Student: An aspartate on a strand of this target, a DUF406 family protein from Shewanella, meets a lysine, an arginine and a phenylalanine of our antibody Fv.

The target is: MIKQIKQQQGNVSDSCTECGSYVDIGAVVEAEDTILQLSFVGDDALLQAQSMQQVAQERFPDTKADIIDEDSAISLKLDFAFSVEKMIFQLENQL

The starting design is: VH: EVQLVESGGGLVQPGGSLRLSCAASGFTIREKFIHWVRQAPGKGLEWVASIFPLYDIISYADSVKGRFTISADTSKNTAYLQMNSLRAEDTAVYYCARGRFRILYSEGSLYEWFAYWGQGTLVTVSS VL: DIQMTQSPSSLSASVGDRVTITCRASQSIGDNLAWYQQKPGKAPKLLIYSASTLQSGVPSRFSGSRSGTDFTLTISSLQPEDFATYYCQQNDGYTITFGQGTKVEIK

The predicted pose of the binder on its target:
């Protein structure tokens, strides 16, 4: 089951059109602030969560990702290797 | 309120066929695992089949492969189990269950558990 | 295929007793194990998922733990409503397997 889900996931990888946007360096980045938790609702919530997970791991390959079915929503937890990666990801993806 | 209602159980002769339905309400089945689990009288639980309708991912227990077919109609919010070539050992209460899941990408793992269960429908295969 | 060995098959206990039920997996499954309670004539009810996470609405006297491939369900102080049959369940990514069950009876 997991391998089939991963195979279907490859079909949603082309969602980021503005990756690489630059960020104002004035923001303070906490060294231990590496967790980004996102919630997706609606009939394509899993597809959206998987697309975001793929964007994160393609941009920052060491990022850990968990998707959890929360009944009324799909939760995506991203654990970046460094807090600066989380900050860059959020800014590049308007989060 | 999440509900699962099984129907279509009954008495059937060996070699016969029967179609079970699992009507879901309170949620949409498209992005959920739907499972069939059976329990023979006085016996334990046995997983039968699963479907994930979004990707049409289907799995069967070895004991039913080639004889049973799981399907889903998302427009009716209903899953089905078509049971062919029935045998006496298929006699059981058949439960429909909705799974929750967790995908752990770093481990390549899928965790599943059966969060909601219907009340079951009895299938009796007897001469 | 992963085999689940659940033990004991039955036990007798009194209200207030601490009860322990074990499932052993034939291979490593990480924390991918759930526990269910079933009363006669009723559907199973989820107690614990991911080896140790308590399902919402389940009393805190229920707990789960893992040591390697050994999984334990514990009822810290048995109550009259806890007399039931308990099942563990695993998923190996291809198939799903239940333990054979443990019937908890009044002593």
């Amino acid at each position: 089951m997991i391998k089939q889900i991963k195979q279907q996931q490859g079909n949603v990888s082309d969602s980021c059109t503005e990756c690489g946007s630059y960020v104002d360096i004035g923001a303070v980045v906490e060294a231990e602030d590496t967790i980004l938790q996102l919630s997706f609702v609606g009939d394509d919530a899993l597809l959206q969560a998987q697309s975001m997970q793929q964007v994160a791991q393609e941009r920052f390959p060491d990022t850990k990702a968990d998707i959890i079915d929360e009944d009324s929503a799909i939760s995506l937890k991203l654990d970046f290797a460094f807090s600066v990666e989380k900050m860059i990801f959020q800014l590049e993806n308007q989060l | 309120e999440v509900q699962l209602v099984e129907s279509g159980g009954g008495l059937v002769q060996p070699g016969g066929s029967l179609r079970l339905s699992c009507a879901a309400s309170g949620f949409t089945i498209r992005e959920k695992f739907i499972h069939w689990v059976r329990q023979a009288p006085g016996k334990g639980l046995e997983w039968v089949a699963s479907i994930f309708p979004l990707y049409d991912i289907i799995s069967y227990a070895d004991s039913v492969k080639g004889r049973f077919t799981i399907s889903a109609d998302t427009s009716k919010n209903t899953a089905y189990l078509q049971m062919n070539s029935l045998r006496a050992e298929d006699t059981a209460v058949y439960y429909c269950a909705r799974g929750r899941f967790r995908i752990l990408y770093s481990e390549g793992s899928l965790y599943e558990w059966f969060a909601y269960w219907g009340q079951g429908t009895l299938v009796t295969v007897s001469s | 295929d992963i085999q689940m060995t659940q033990s004991p098959s039955s036990l007798s206990a009194s209200v207030g007793d601490r009860v322990t039920i074990t499932c052993r997996a034939s291979q490593s499954i990480g924390d991918n194990l759930a526990w269910y309670q079933q009363k006669p004539g009723k559907a199973p009810k989820l107690l614990i998922y991911s080896a140790s996470t308590l399902q919402s609405g389940v009393p805190s006297r229920f707990s789960g733990s893992r040591s390697g491939t050994d999984f334990t369900l514990t009822i810290s102080s048995l109550q009259p409503e806890d007399f039931a049959t308990y099942y563990c369940q695993q998923n190996d990514g291809y198939t799903i397997t239940f333990g054979q069950g443990t019937k908890v009876e009044i002593k």

Tutor: That aspartate is target D69, with numbering sequential along each chain, VH and VL included. Every structure and binding verdict here comes from computation rather than experiment.

Student: VH E31 touches target D44 and L46 and hydrogen-bonds to the A45 and L46 backbone; VH K32 salt-bridges to D69. Do E31L and K32S tighten or loosen the modelled complex?

Tutor: They loosen it greatly. L31 rests against target D43 and S32 has no steady partner. Either loss of polar contacts could be responsible.

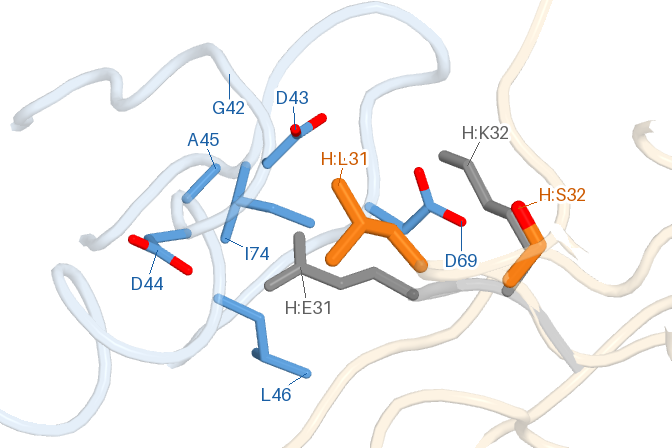
VH E31L and K32S near target D43, L46 and D69, with old side chains gray, new ones orange and target residues blue. Each close-up shows one of several predicted models, with close polar atoms joined by dashes; the discussion ignores those that don't recur across predictions.

Student: VH S59 grazes target M1, and VH G99 grazes D69. What's the predicted outcome of S59M with G99D?

Tutor: A large reduction, with no reliable placement of the antibody. An aspartate beside target D69 may be repelled, though neither mutation is isolated.

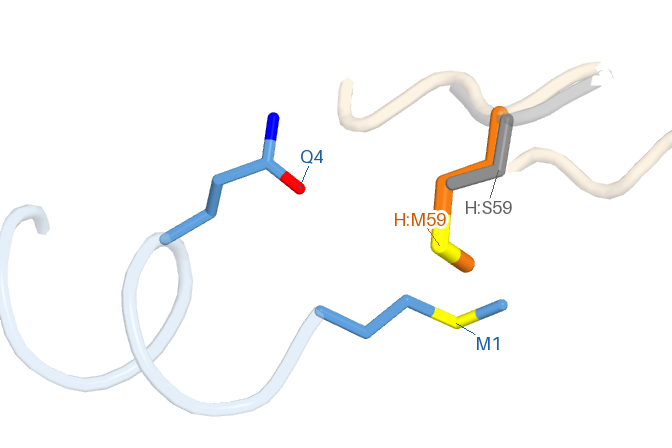
VH S59M near target M1 and Q4, overlaid on the earlier pose.

Student: VH F52 lies against target L46, and VH Y116 hydrogen-bonds to D71. Is F52M with Y116N a predicted gain-of-binding candidate?

Tutor: No, it is about neutral, so we keep the starting design. M52 only brushes target L46 and N116 loses D71, suggesting that both original contacts are dispensable.

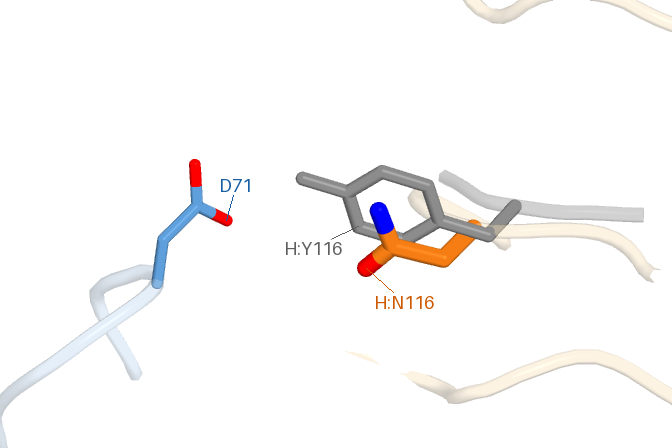
VH Y116N near target D71.

Student: Besides pairing with target D69, VH K32 hydrogen-bonds to the D71 backbone. Does K32N tighten or loosen the modelled complex?

Tutor: It loosens it sharply, leaving no trustworthy pose. Asparagine probably lacks the reach and charge this acidic patch needs.

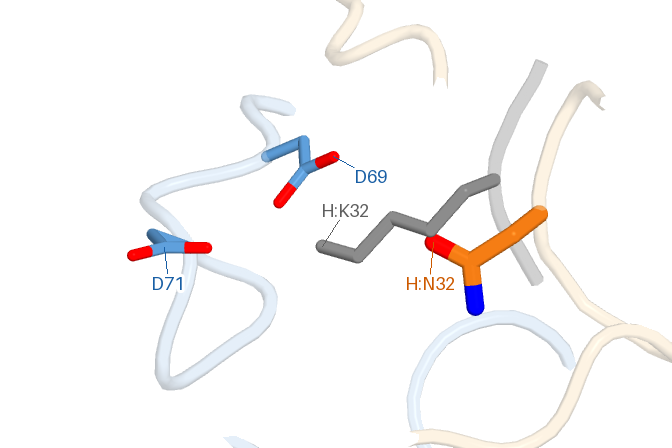
VH K32N near target D69 and D71.

Student: VH F101 contacts target L46 and D69, pairing backbones with D69; VH E112 skims M1. What do the predictions say about F101Y with E112L?

Tutor: An improvement, making this the best design so far. Y101 keeps those contacts, L112 settles against target M1, and VH R98 gains a hydrogen bond to the D71 backbone. Leucine plausibly suits methionine better than glutamate does, but either mutation could contribute.

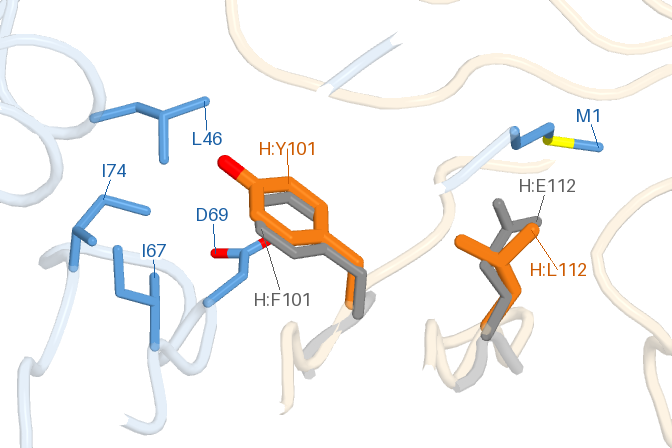
VH F101Y and E112L near target M1, L46 and D69.

Student: On that design, VH R100 salt-bridges to target E70 and D71, while VH R102 salt-bridges to D66 and touches I68. Should R100K with R102F count as a predicted gain?

Tutor: No, it loses heavily. K100 keeps the bridge to target D71 but not E70, and F102 keeps I68 but not D66. Weaker charge pairing is the likely cost.

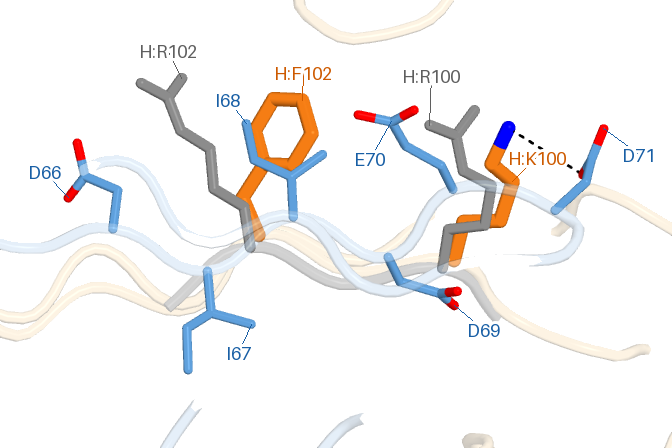
VH R100K and R102F near target D66, I68, E70 and D71.

Student: VH R30 engages the target's D43 backbone and D44 carboxylate, and VH Y101 sits against L46 and D69. Do R30V and Y101S tighten or loosen things in the model?

Tutor: They loosen the complex greatly, and the pose changes. V30 has no lasting contact, and S101 only skims target I68, D69 and E70. Losing a charge and a ring together may unseat the antibody.

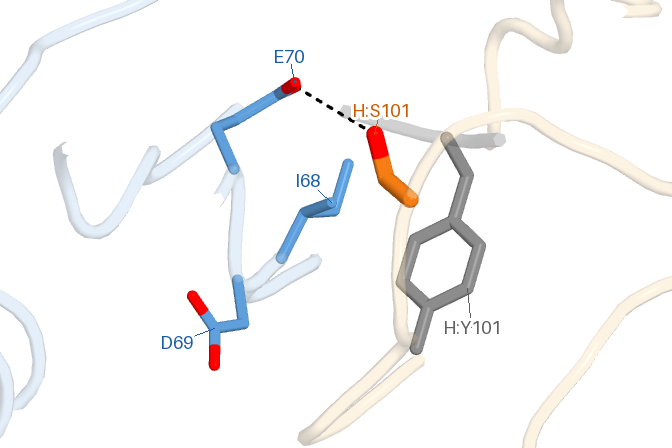
VH Y101S near target I68, D69 and E70, with the old binder overlaid on the new pose.

Student: VH Y105 hydrogen-bonds to target Q9, Q50 and the A65 backbone, and touches Q53 and I67. What's the computed outcome of Y105V with R102T, at the arginine facing D66?

Tutor: A large reduction, without a dependable pose. These short side chains probably cannot replace the tyrosine's broad contact or the arginine's salt bridge.

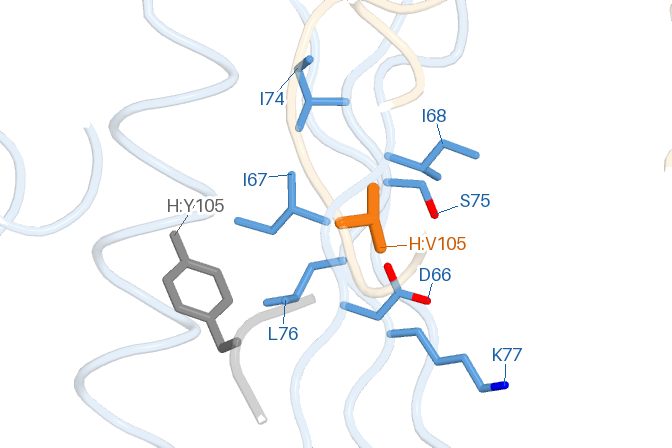
VH Y105V near target D66, I67 and I68, overlaid on the earlier pose.

Student: VH I103 pairs backbones with target I67, and VH L110 contacts M1, I2 and I5. Is I103L with L110D expected to gain binding?

Tutor: No, it loses a great deal, and its placement is uncertain. A charge against that hydrophobic patch looks costly, although leucine might also disturb the strand pairing.

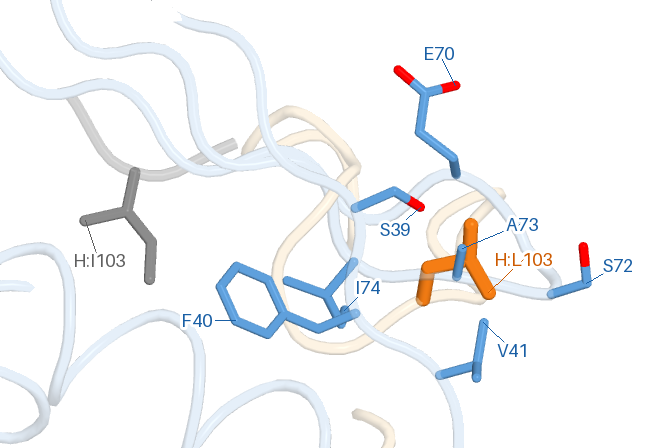
VH I103L near target F40, V41 and I74, overlaid on the earlier pose.

Student: VH R98 salt-bridges to target D69 and D71. Does R98P, with Y101G at the ring touching L46, tighten or loosen the modelled complex?

Tutor: It loosens it severely, and no convincing pose emerges. Beyond removing contacts, proline and glycine may both distort CDR-H3.

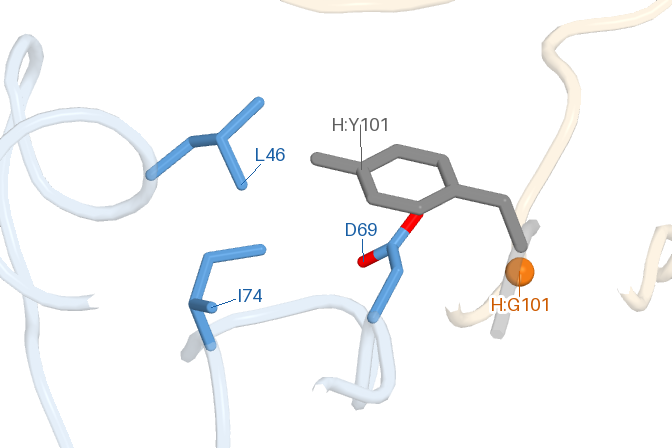
VH Y101G near target L46, D69 and I74, overlaid on the earlier pose.

Student: VH I57 touches target Q4 and I5. What's predicted for I57L with Y101M, again replacing the ring against L46 and D69?

Tutor: A large reduction. L57 loses steady contact, while M101 keeps target L46 and the backbone bond but no longer lies against D69. A flat ring may fit better, though I57L could share the blame.

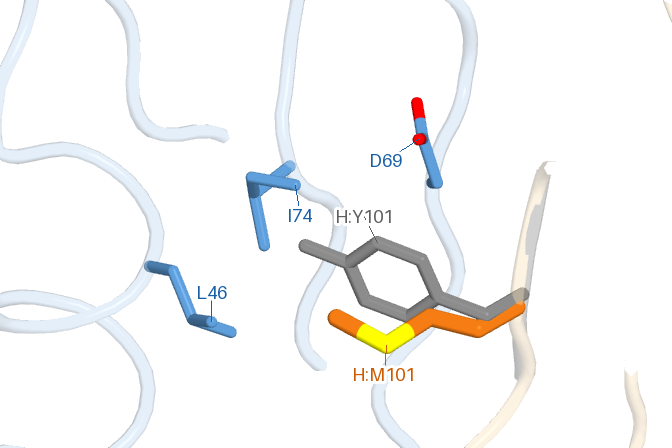
VH Y101M near target L46, D69 and I74.

Student: Is VH K32S alone, at the lysine paired with target D69, a predicted gain?

Tutor: No, it loses binding. S32 makes no steady contact, and VH E31 and R98 lose hydrogen bonds to the target backbone. Like K32N, this suggests a long, positive side chain belongs here.

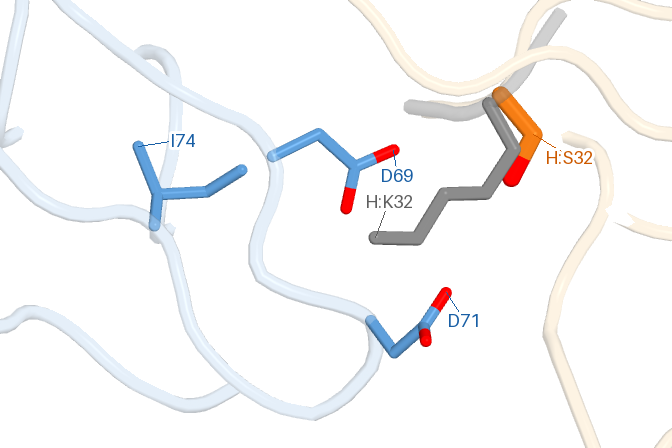
VH K32S near target D69, D71 and I74.

Student: VH L112 rests on target M1. Does L112F tighten or loosen the computed complex?

Tutor: It loosens it. F112 fails to hold target M1, perhaps because a rigid ring fits less readily than leucine.

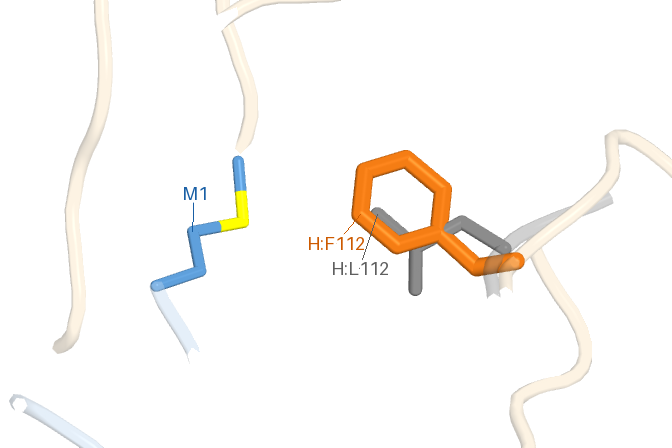
VH L112F near target M1.

Student: VH Y55 touches target I5 and Q8 and hydrogen-bonds to Q50. What's the predicted outcome of Y55K with R102Y, at the arginine contacting D66 and I68?

Tutor: A large reduction. K55 merely brushes target L47 and Q50, and Y102 keeps I68 without the D66 bridge. Every R102 replacement has fared badly, but always alongside another mutation.

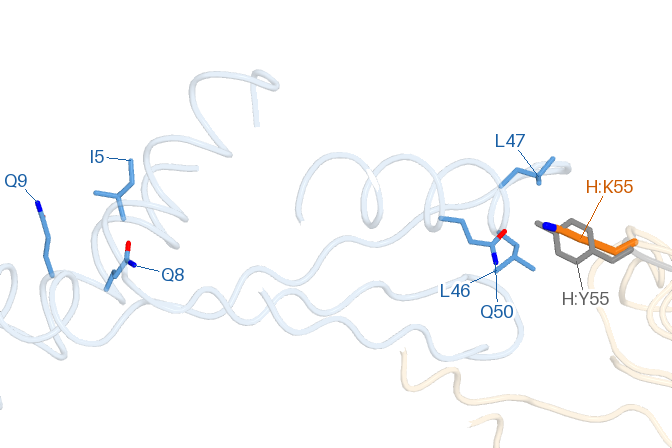
VH Y55K near target I5, Q8, L47 and Q50.

Student: VH E31 hydrogen-bonds to the backbone of target A45, L46 and L47, and lies close to D44. Should E31I be considered a gain in the model?

Tutor: Yes, and it becomes the best design so far. I31 nestles against target L46 and I74, and VH T28 gains a hydrogen bond to D43. Hydrophobic contact and relief from D44's like charge apparently outweigh the lost backbone bonds and the VH R98 and R100 bridges to D71. The earlier leucine touched D43 instead, and came with K32S.

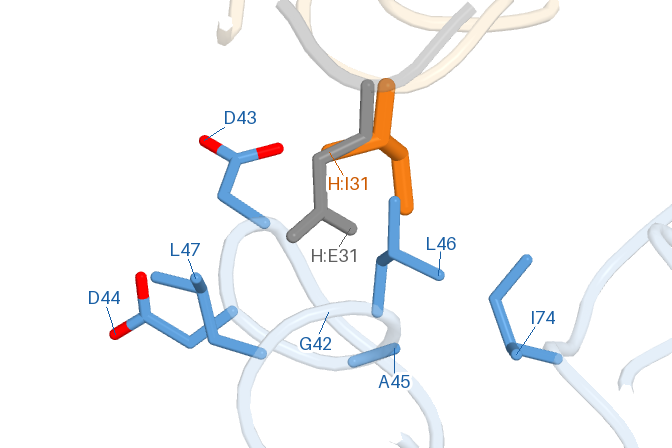
VH E31I near target D44, L46 and I74.

Student: VH S106 grazes target K64 and A65, while VH F114 has no steady contact. Do S106N and F114L tighten or loosen this modelled complex?

Tutor: They tighten it, so both join the best design so far. N106 touches target K64 and hydrogen-bonds to Q57 and the T63 and A65 backbone, while VH R98 regains its D71 bridge. The amide's longer reach is a plausible cause, but L114, still without target contact, could help indirectly.

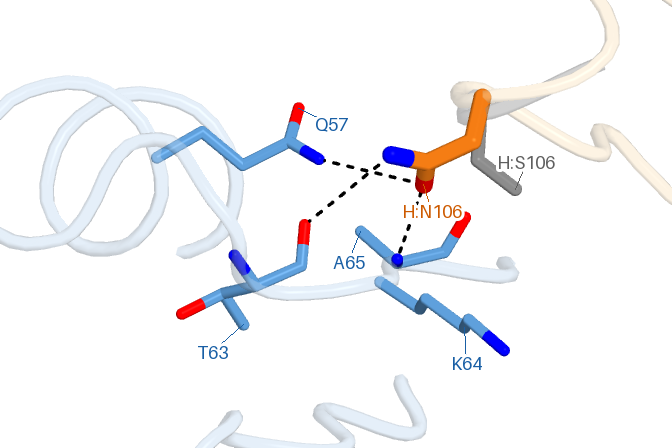
VH S106N near target Q57, T63, K64 and A65.

Student: VH I31 contacts target L46 and I74, and VH G99 skims D69. What's the computed outcome of I31V with G99D?

Tutor: A large reduction. V31 only brushes target D43, D99 sits near the like-charged D69, and VH R30 loses its D44 bridge. Shorter reach and repulsion may both matter.

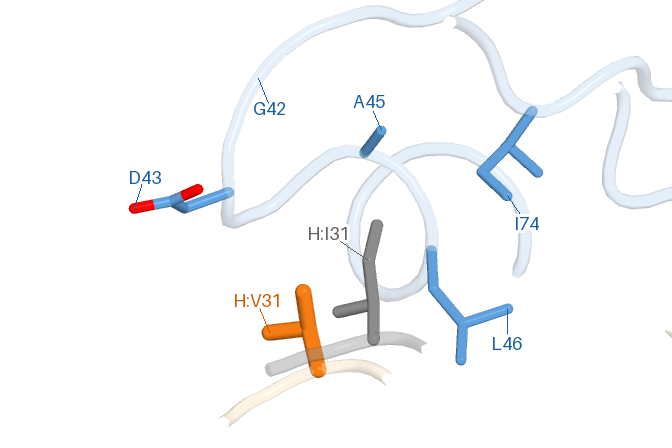
VH I31V near target D43, L46 and I74.

Student: Which design is best overall?

Tutor: The one carrying VH E31I, F101Y, S106N, E112L and F114L, predicted to bind far better than the start, with a confidently modelled interface.

Its sequence is: VH: EVQLVESGGGLVQPGGSLRLSCAASGFTIRIKFIHWVRQAPGKGLEWVASIFPLYDIISYADSVKGRFTISADTSKNTAYLQMNSLRAEDTAVYYCARGRYRILYNEGSLYLWLAYWGQGTLVTVSS VL: DIQMTQSPSSLSASVGDRVTITCRASQSIGDNLAWYQQKPGKAPKLLIYSASTLQSGVPSRFSGSRSGTDFTLTISSLQPEDFATYYCQQNDGYTITFGQGTKVEIK

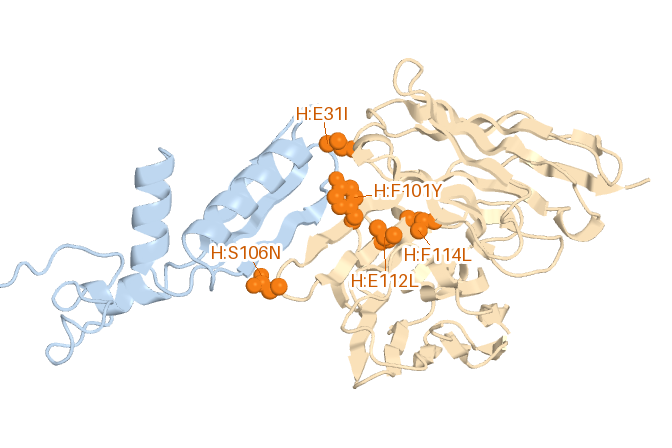
The final complex, target pale blue and binder pale orange, with side chains differing from the start as orange spheres.

Student: What does this target want from a binder?

Tutor: The predictions favor CDR-H3 running along the target's strand, with VH Y101, I103 and Y105 pairing backbones with D69, I67 and A65. They favor long, positive side chains facing the target's acids: VH K32 and R98 at D69, R100 at E70, R102 at D66 and R30 at D44. Of these, only K32 is tested alone.

They also favor isoleucine at VH 31 against target L46 and I74, aromatic rings at VH 101 and 105, and probably an amide at VH 106 reaching Q57. Leucine beats phenylalanine at VH 112, although its M1 contact is absent from the final model. VH F52 and Y116 appear more tolerant.

The predictions argue against acids near target D44 or D69, shortening VH K32, and, on evidence from paired mutations, charge at VH 110 or stripping CDR-H3 of its rings and arginines.